# Fitting an antibody to an acylphosphatase

A tryptophan on a helix of *Rhodococcus jostii* acylphosphatase is the landmark of this binding site. The starting antibody Fv gathers its light chain around that ring, while its heavy chain covers a phenylalanine and the adjoining loop.

Target: MERMTAWVHGFVQGVGFRWWTRARALELGLVGYAANQKDGRVLVIAEGPRDKLETLLTLLRSGDTPGAVDLVVEQWDSARGDLTGFVER

Starting antibody: VH: EVQLLESGGGLVQPGGSLRLSCAASGFTFSDYPMSWVRQAPGKGLEWVSSINQDGSYIYYADSVKGRFTISRDNSKNTLYLQMNSLRAEDTAVYYCARLADSDDDGSDGFDVWGQGTTVTVSS VL: QAVLTQPASLSASPGASASLTCTLRSGINVGKKIIYWYQQKPGSPPQYLLRYLDDLFKQQGSGVPSRFSGSKDASANAGILLISGLQSEDEADYYCMIFHGKDAVFGGGTKLTVL

A model of the two together, with the target as the first chain:
């Protein structure tokens, strides 16, 4: 069980990106959240099996998201285990 | 109370230029991405351009790319569309629209629209 | 082929239901897209009605009556706007929209007539 922190840069606010991300994460059995940032980015925090997290990361980079993703910067950690469900913040 | 008000429309010859403005009030303008959406007479809606909160990401429909420039002045709560090299097919009502993606407010997509300003390109 | 295709017109009686379709181009899977719906009355700007991804991920616009609802027909690759208990004020143009990469893409619109 691992934790992915992904900073999503692009035109990703106002276009349903957090909603889309939540839907994909729930399909993968991941817990965490997607949060709009004041600087226009979306922060994605997800915990689960590494292969499912890597699938989510691939989806974020796929060009099939709402909006236009420019860059995703990811960081990997051990899961903290303090998250339930996947929510939009 | 949330309002968008377009201005700057008018009659112009092909090849001419116009600058549209959209005055925003009743919300924190700098927190929201903005778009222009147009509607030709008797026709449907066509997305024209979008700009994010600080102007760092800007996108255009292929039909206007290279001719139109979207910009914003967050200190004046105003969105702009500079239209150059105008063609007859640019004739439309131009709407200013706010993009919202807040679950707390129940808003999403193009949630607030202005009344529109009419651009007529005719010789 | 247009990205989104809507029938140009539809008629239904007061009190009946209308089912407005929004068909996505081949190669775009309706199951993966959030479908947005807008209502436009003559002389007015469009107004947001609702969005629909699936039964767990759907949202009604503020003040939009519950007789408006979204769904999808996967076999037809289409989003659907259902309007039940039709009233005369429902007579309007209806547009579907998706975000498709950097683009916001609208359907051609359906003129709903309530006879």
């Amino acid at each position: 069980m691992e934790r992915m922190t992904a900073w999503v840069h692009g035109f990703v606010q106002g276009v349903g990106f957090r909603w889309w991300t939540r839907a994909r994460a729930l399909e993968l059995g991941l817990v965490g959240y997607a949060a709009n940032q004041k600087d226009g980015r979306v922060l994605v925090i997800a915990e689960g099996p590494r292969d499912k997290l890597e699938t989510l990361l691939t989806l974020l980079r796929s060009g099939d998201t709402p909006g236009a993703v420019d860059l995703v910067v990811e960081q990997w950690d051990s899961a903290r285990g303090d998250l339930t469900g996947f929510v939009e913040r | 109370e949330v309002q968008l008000l377009e201005s700057g429309g008018g009659l112009v010859q092909p090849g001419g230029s116009l600058r549209l403005s959209c005055a925003a009030s009743g919300f924190t303008f700098s927190d929201y991405p903005m778009s222009w959406v147009r509607q030709a007479p008797g026709k449907g809606l066509e997305w024209v351009s979008s700009i994010n909160q600080d102007g760092s990401y800007i996108y255009y429909a292929d039909s206007v790319k290279g001719r139109f420039t979207i910009s914003r002045d967050n200190s004046k709560n105003t969105l702009y569309l500079q239209m150059n090299s105008l063609r007859a097919e640019d004739t439309a009502v131009y709407y200013c629209a706010r993009l919202a993606d807040s679950d707390d407010d129940g808003s999403d997509g193009f949630d607030v629209w202005g009344q529109g300003t009419t651009v007529t390109v005719s010789s | 082929q247009a990205v989104l295709t809507q029938p140009a017109s539809l008629s239904a009686s007061p009190g009946a239901s209308a089912s407005l379709t929004c068909t996505l181009r081949s190669g775009i899977n309706v199951g993966k897209k959030i479908i947005y719906w807008y209502q436009q009355k003559p002389g007015s700007p469009p107004q947001y009605l609702l969005r629909y991804l699936d039964d767990l991920f759907k949202q009604q616009g503020s003040g939009v009556p519950s007789r408006f609802s979204g769904s999808k027909d996967a076999s037809a690759n289409a989003g659907i706007l259902l309007i039940s208990g039709l009233q005369s004020e429902d007579e309007a143009d209806y547009y579907c929209m998706i975000f498709h990469g950097k683009d916001a893409v609208f359907g051609g619109g359906t003129k709903l007539t309530v006879l």

All structures and binding outcomes here are computed predictions, with nothing measured. Numbering runs sequentially along each chain. Antibody residues are marked heavy-chain or light-chain, and unmarked residues are the target's. Each mutant is built on the best design so far, and its edits carry forward only if it improves on that design.

## The CDR3 loops and the target's Gly14 and Arg18

Does binding survive heavy-chain aspartate 101 to asparagine, heavy-chain glycine 109 to serine and light-chain phenylalanine 99 to arginine intact?

Result: No, predicted binding weakens sharply. Neutral heavy-chain Asn101 loses the salt bridge and backbone hydrogen bond to Arg18, and heavy-chain Ser109 finds no lasting contact. Light-chain Arg99 lies against Pro66, whereas the phenylalanine covered Val15. Both the charge pair and the nonpolar contact may be missed.

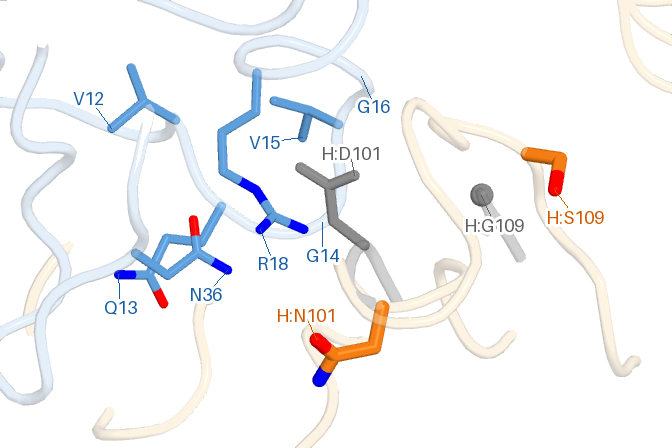
Heavy-chain aspartate 101 to asparagine and glycine 109 to serine near Gly14 and Arg18, with old side chains gray, new ones orange and target residues blue. Only one of the repeated predictions is pictured each time, with dashes for its possible hydrogen bonds; the text follows the consensus of the predictions, so the two can differ.

Where does the mutant with heavy-chain aspartate 101 to glycine, light-chain lysine 32 to arginine and light-chain phenylalanine 99 to arginine land?

Result: Below the best design so far in predicted binding. Light-chain Arg32 gains a salt bridge to Glu27, and light-chain Arg99 reaches Gly14's backbone. Heavy-chain Gly101, however, trades the Arg18 contacts for a backbone hydrogen bond to Asn36.

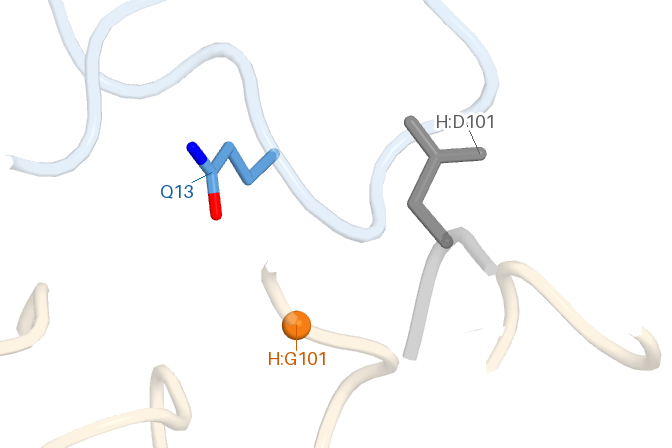
Heavy-chain aspartate 101 to glycine, beside target Gln13.

Is binding gained or reduced with heavy-chain aspartate 101 to glycine, light-chain phenylalanine 99 to arginine and light-chain glycine 101 to glutamine?

Result: Reduced, the model predicts. The Arg18 salt bridge disappears again, and light-chain Gln101 loses the backbone hydrogen bond to Gly67. Light-chain Arg99 still meets Val15, though a charged side chain is probably a poorer partner for valine than a ring.

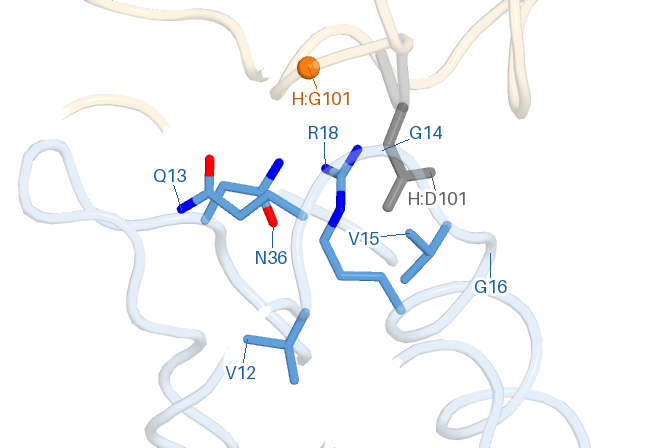
Heavy-chain aspartate 101 to glycine, near target Arg18 and Asn36.

## CDR-H2 and the strand bearing Phe11

Do heavy-chain tyrosine 57 to leucine, light-chain tyrosine 36 to glutamine and light-chain phenylalanine 99 to leucine weaken or strengthen the grip?

Result: They greatly weaken the predicted grip. Heavy-chain Tyr57 normally rests against Gly10 and Phe11 and hydrogen-bonds to Asp70, a bond leucine's side chain cannot make. The two replaced light-chain rings sit by Val15. The mutant cannot be placed reliably, so its contacts offer no explanation.

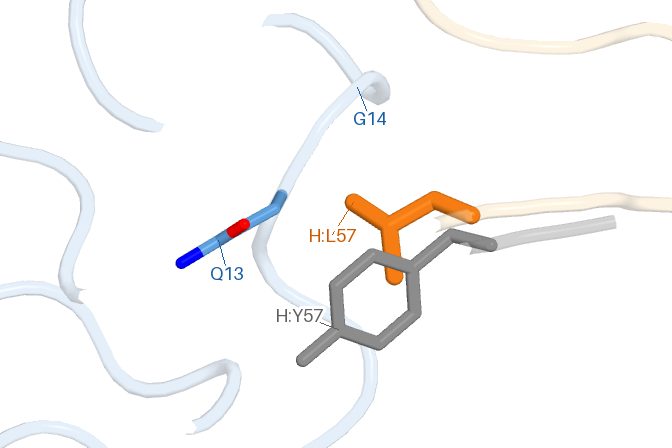
Heavy-chain tyrosine 57 to leucine, with target Gln13 and Gly14.

Good or bad for binding: heavy-chain tyrosine 59 to glutamate, aspartate 101 to leucine and aspartate 103 to arginine?

Result: Bad, by prediction. Heavy-chain Glu59 gives up the packing against Phe11, and heavy-chain Leu101 cannot pair with Arg18's charge. Heavy-chain Arg103 merely exchanges one like-charged neighbor, Glu88, for another, Lys38. The antibody also shifts, making blame hard to assign.

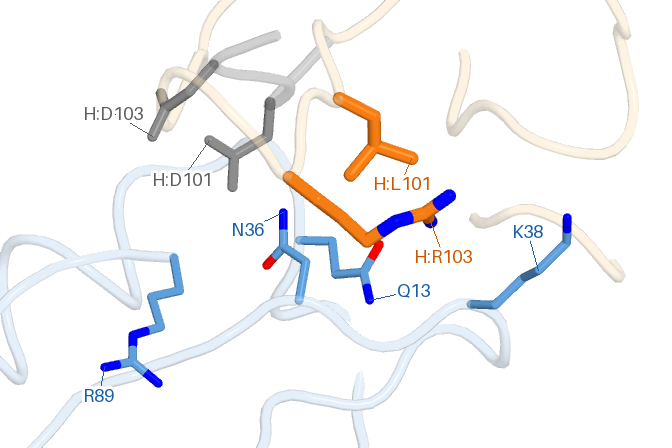
Heavy-chain aspartate 101 to leucine and aspartate 103 to arginine, near target Gln13, Asn36 and Lys38.

Does binding survive heavy-chain isoleucine 51 to leucine, glutamine 53 to serine and aspartate 101 to glutamine?

Result: Yes, predicted binding is about the same. Heavy-chain Ser53 drops a hydrogen bond to Gln13, but heavy-chain Gln101 supplies one. Arg18 loses its salt bridge and finds the backbone of heavy-chain Ser102, while heavy-chain Asp31 pairs with Lys38. The exchanges seem to cancel, and the starting design stays.

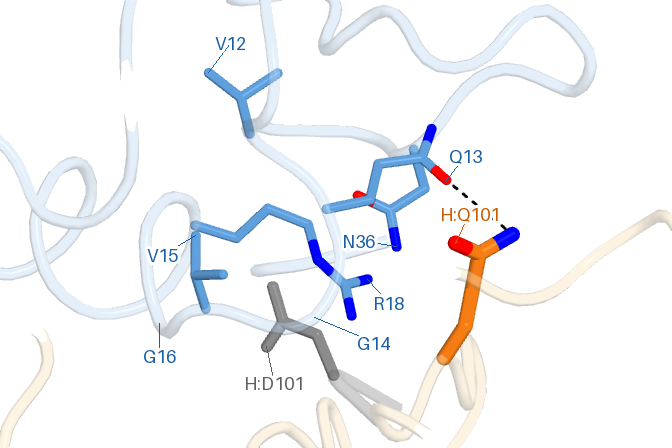
Heavy-chain aspartate 101 to glutamine, near target Gln13 and Arg18.

## The Trp19 helix and the loop before it

Where does the mutant with heavy-chain leucine 99 to asparagine, heavy-chain aspartate 101 to glycine and light-chain phenylalanine 57 to tyrosine land?

Result: Below the best design so far, as modelled. Heavy-chain Asn99 only grazes Phe11 and Gly14, where leucine packed, and the Arg18 salt bridge goes. The antibody moves, with light-chain Tyr57 leaving Ala23 and light-chain Arg51 leaving Trp19. Looser packing is a plausible cause.

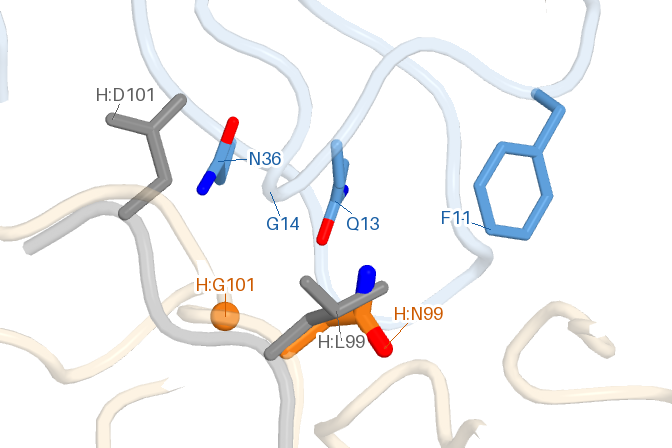
Heavy-chain leucine 99 to asparagine and aspartate 101 to glycine, near target Phe11, Gly14 and Asn36.

Is binding gained or reduced with heavy-chain aspartate 108 to glycine, light-chain phenylalanine 57 to tyrosine and light-chain phenylalanine 99 to arginine?

Result: Predicted binding is reduced. Light-chain Tyr57 keeps the same helix contacts, and heavy-chain Gly108, like the aspartate, only brushes the loop. Light-chain Arg99 even adds a hydrogen bond to Val15's backbone. These contacts do not explain the decline, although that arginine is a recurring suspect.

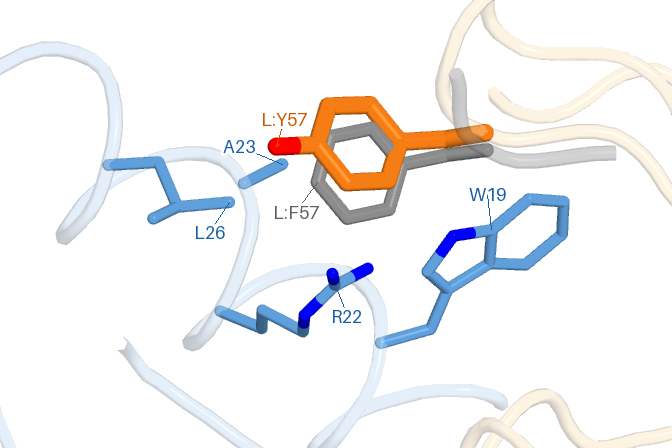
Light-chain phenylalanine 57 to tyrosine, beside target Trp19, Arg22, Ala23 and Leu26.

Do heavy-chain aspartate 101 to threonine and light-chain glycine 101 to glutamine weaken or strengthen the grip?

Result: They strengthen the predicted grip, and both carry forward. Heavy-chain Thr101 nestles against Gln13 and makes a backbone hydrogen bond to Asn36. Arg18 trades its salt bridge for the backbones of heavy-chain Ser102 and Ser107, and heavy-chain Asp103 no longer crowds negative Glu88. Light-chain Gln101 simply keeps the Gly67 bond, so the rearranged CDR-H3 contacts are the likelier source of the gain.

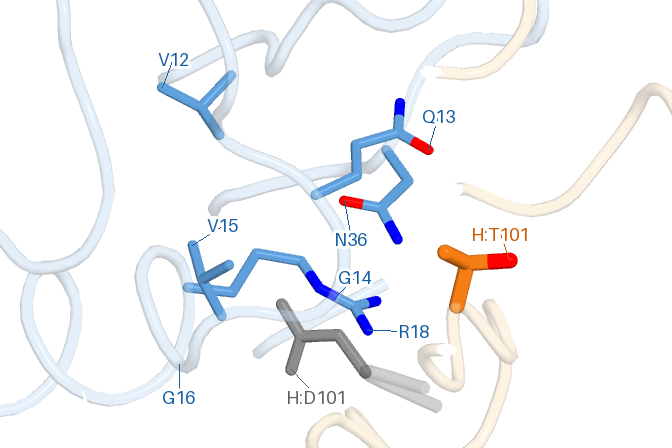
Heavy-chain aspartate 101 to threonine, near target Gln13, Arg18 and Asn36.

## CDR-H3 and the helix around Arg24 and Glu27

Good or bad for binding: heavy-chain threonine 101 to aspartate with light-chain lysine 32 to arginine?

Result: Bad, the model predicts. Light-chain Arg32 leans on Arg24 and pairs with Glu27. Heavy-chain Asp101 restores the Arg18 salt bridge, but the backbone bonds from heavy-chain Ser102 and Ser107 vanish, and heavy-chain Asp103 approaches Glu88 again. Those costs apparently outweigh the new charge pairs.

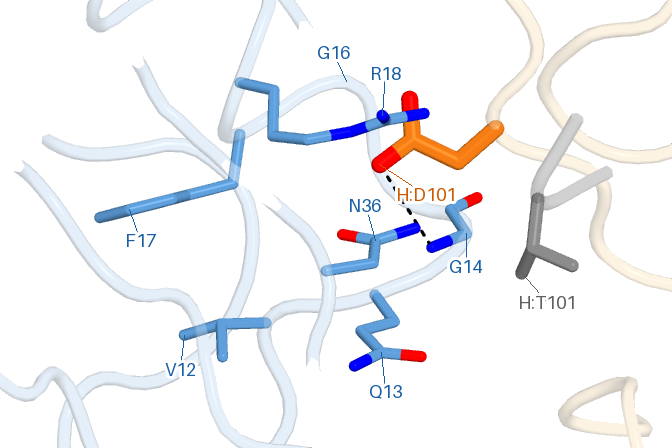
Heavy-chain threonine 101 to aspartate, near target Gly14 and Arg18.

Does binding survive heavy-chain threonine 101 to aspartate, light-chain lysine 32 to arginine and light-chain glutamine 101 to glycine intact?

Result: Yes, predicted binding is essentially unchanged, so nothing carries forward. CDR-H3 reverts as before, and light-chain Arg32 touches Trp20 and Arg24. Only light-chain Gly101 separates this mutant from the previous one, suggesting glycine fits better here, though both residues bond to Gly67. This is also just the starting antibody plus light-chain Arg32, so matching an improved design implies that the arginine helps.

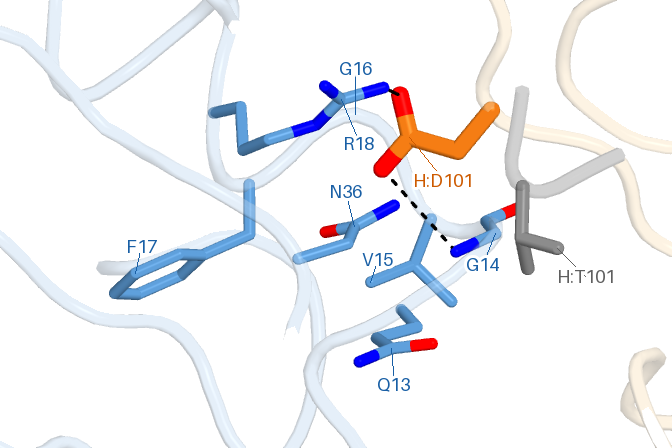
Heavy-chain threonine 101 to aspartate, with target Gln13, Gly14 and Arg18.

Where does the mutant with heavy-chain glycine 106 to serine, light-chain phenylalanine 57 to isoleucine and light-chain phenylalanine 99 to arginine land?

Result: Far below the best design so far in predicted binding. Light-chain Ile57 preserves the helix contacts, while heavy-chain Ser106 loses glycine's faint ones. Light-chain Arg99 bonds to Val15's backbone, but heavy-chain Ser107 releases Arg18 and heavy-chain Asp108 stops packing against Val15 and Gly16. Either the new serine or the arginine could be disturbing CDR-H3.

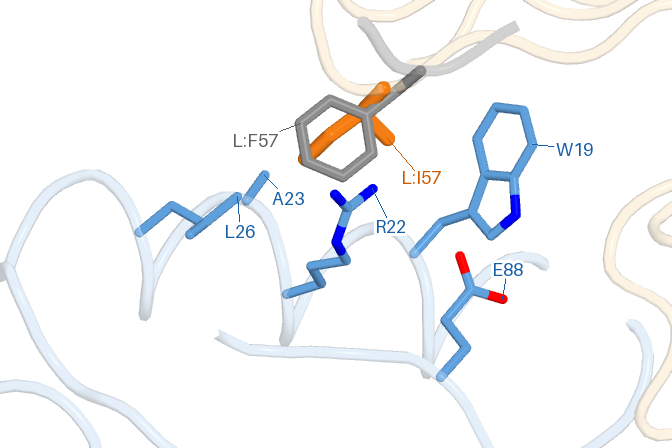
Light-chain phenylalanine 57 to isoleucine, beside target Trp19, Arg22, Ala23 and Leu26.

Is binding gained or reduced with heavy-chain leucine 99 to asparagine, light-chain lysine 32 to arginine and light-chain glutamine 101 to glycine?

Result: A slight gain is predicted, and all three edits stay. Light-chain Arg32 remains near positive Arg24, but packs against it and bridges to Glu27. Heavy-chain Asn99 trades Phe11 packing for a hydrogen bond to Gly14's backbone, and light-chain Gly101 keeps the Gly67 bond. Earlier comparisons support the light-chain edits, while the asparagine's contribution is unclear.

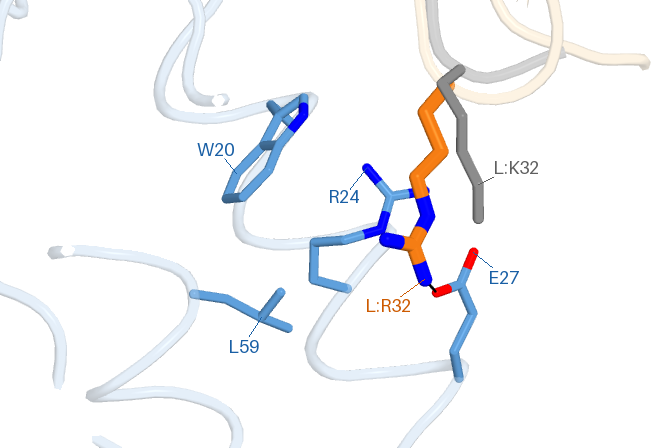
Light-chain lysine 32 to arginine, near target Trp20, Arg24 and Glu27.

Do heavy-chain aspartate 31 to asparagine, heavy-chain asparagine 99 to phenylalanine and light-chain phenylalanine 57 to isoleucine weaken or strengthen the grip?

Result: They slightly strengthen the predicted grip and are kept. Heavy-chain Phe99 gives up a hydrogen bond but spans Phe11, Gly14 and Val15, a nonpolar patch that should suit a ring. Light-chain Ile57 holds Trp19, Arg22 and Ala23 but loses Leu26, and heavy-chain Asn31 drops a marginal contact with Lys38. No single edit can claim the gain.

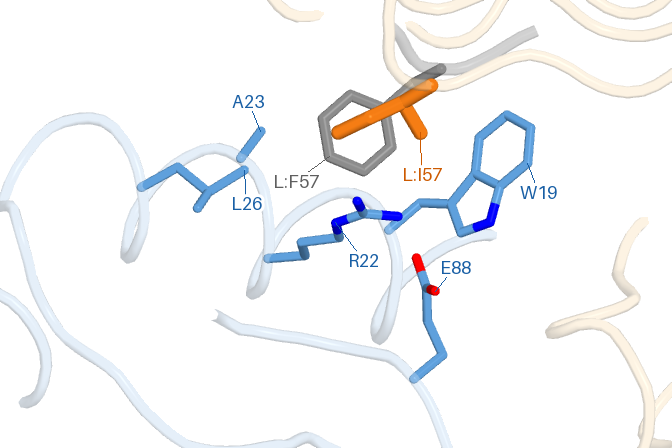
Light-chain phenylalanine 57 to isoleucine, with target Trp19, Arg22 and Ala23.

## The whole interface

This last mutant is the best overall and is predicted to bind far better than the start. It carries heavy-chain Asn31, Phe99 and Thr101, plus light-chain Arg32 and Ile57.

Final antibody: VH: EVQLLESGGGLVQPGGSLRLSCAASGFTFSNYPMSWVRQAPGKGLEWVSSINQDGSYIYYADSVKGRFTISRDNSKNTLYLQMNSLRAEDTAVYYCARFATSDDDGSDGFDVWGQGTTVTVSS VL: QAVLTQPASLSASPGASASLTCTLRSGINVGRKIIYWYQQKPGSPPQYLLRYLDDLIKQQGSGVPSRFSGSKDASANAGILLISGLQSEDEADYYCMIFHGKDAVFGGGTKLTVL

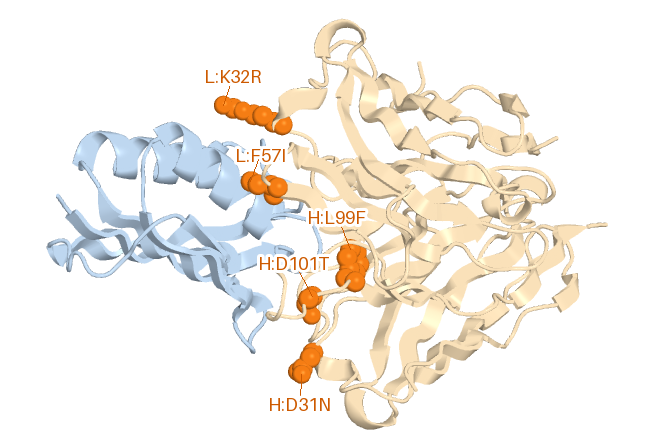
The final complex, with the target pale blue, the antibody pale orange and side chains that differ from the start as orange spheres.

The predictions favor aromatic cover for Phe11 and Val15, supplied by heavy-chain Tyr57, Tyr59 and Phe99 and light-chain Phe99. Around Trp19, they favor nonpolar light-chain Ile34 and Leu53, with isoleucine or phenylalanine at light-chain position 57.

For the polar contacts, they favor small, neutral threonine at heavy-chain position 101, with the CDR-H3 backbone holding Arg18. Light-chain Arg32 offers a long, positive side chain to Glu27, and light-chain Gly101 needs only its backbone to meet Gly67.

They argue against arginine at light-chain position 99, glycine at heavy-chain position 101 and removing the CDR-H2 tyrosines. Every mutant with one of those changes fares worse, though each is tested only alongside other edits.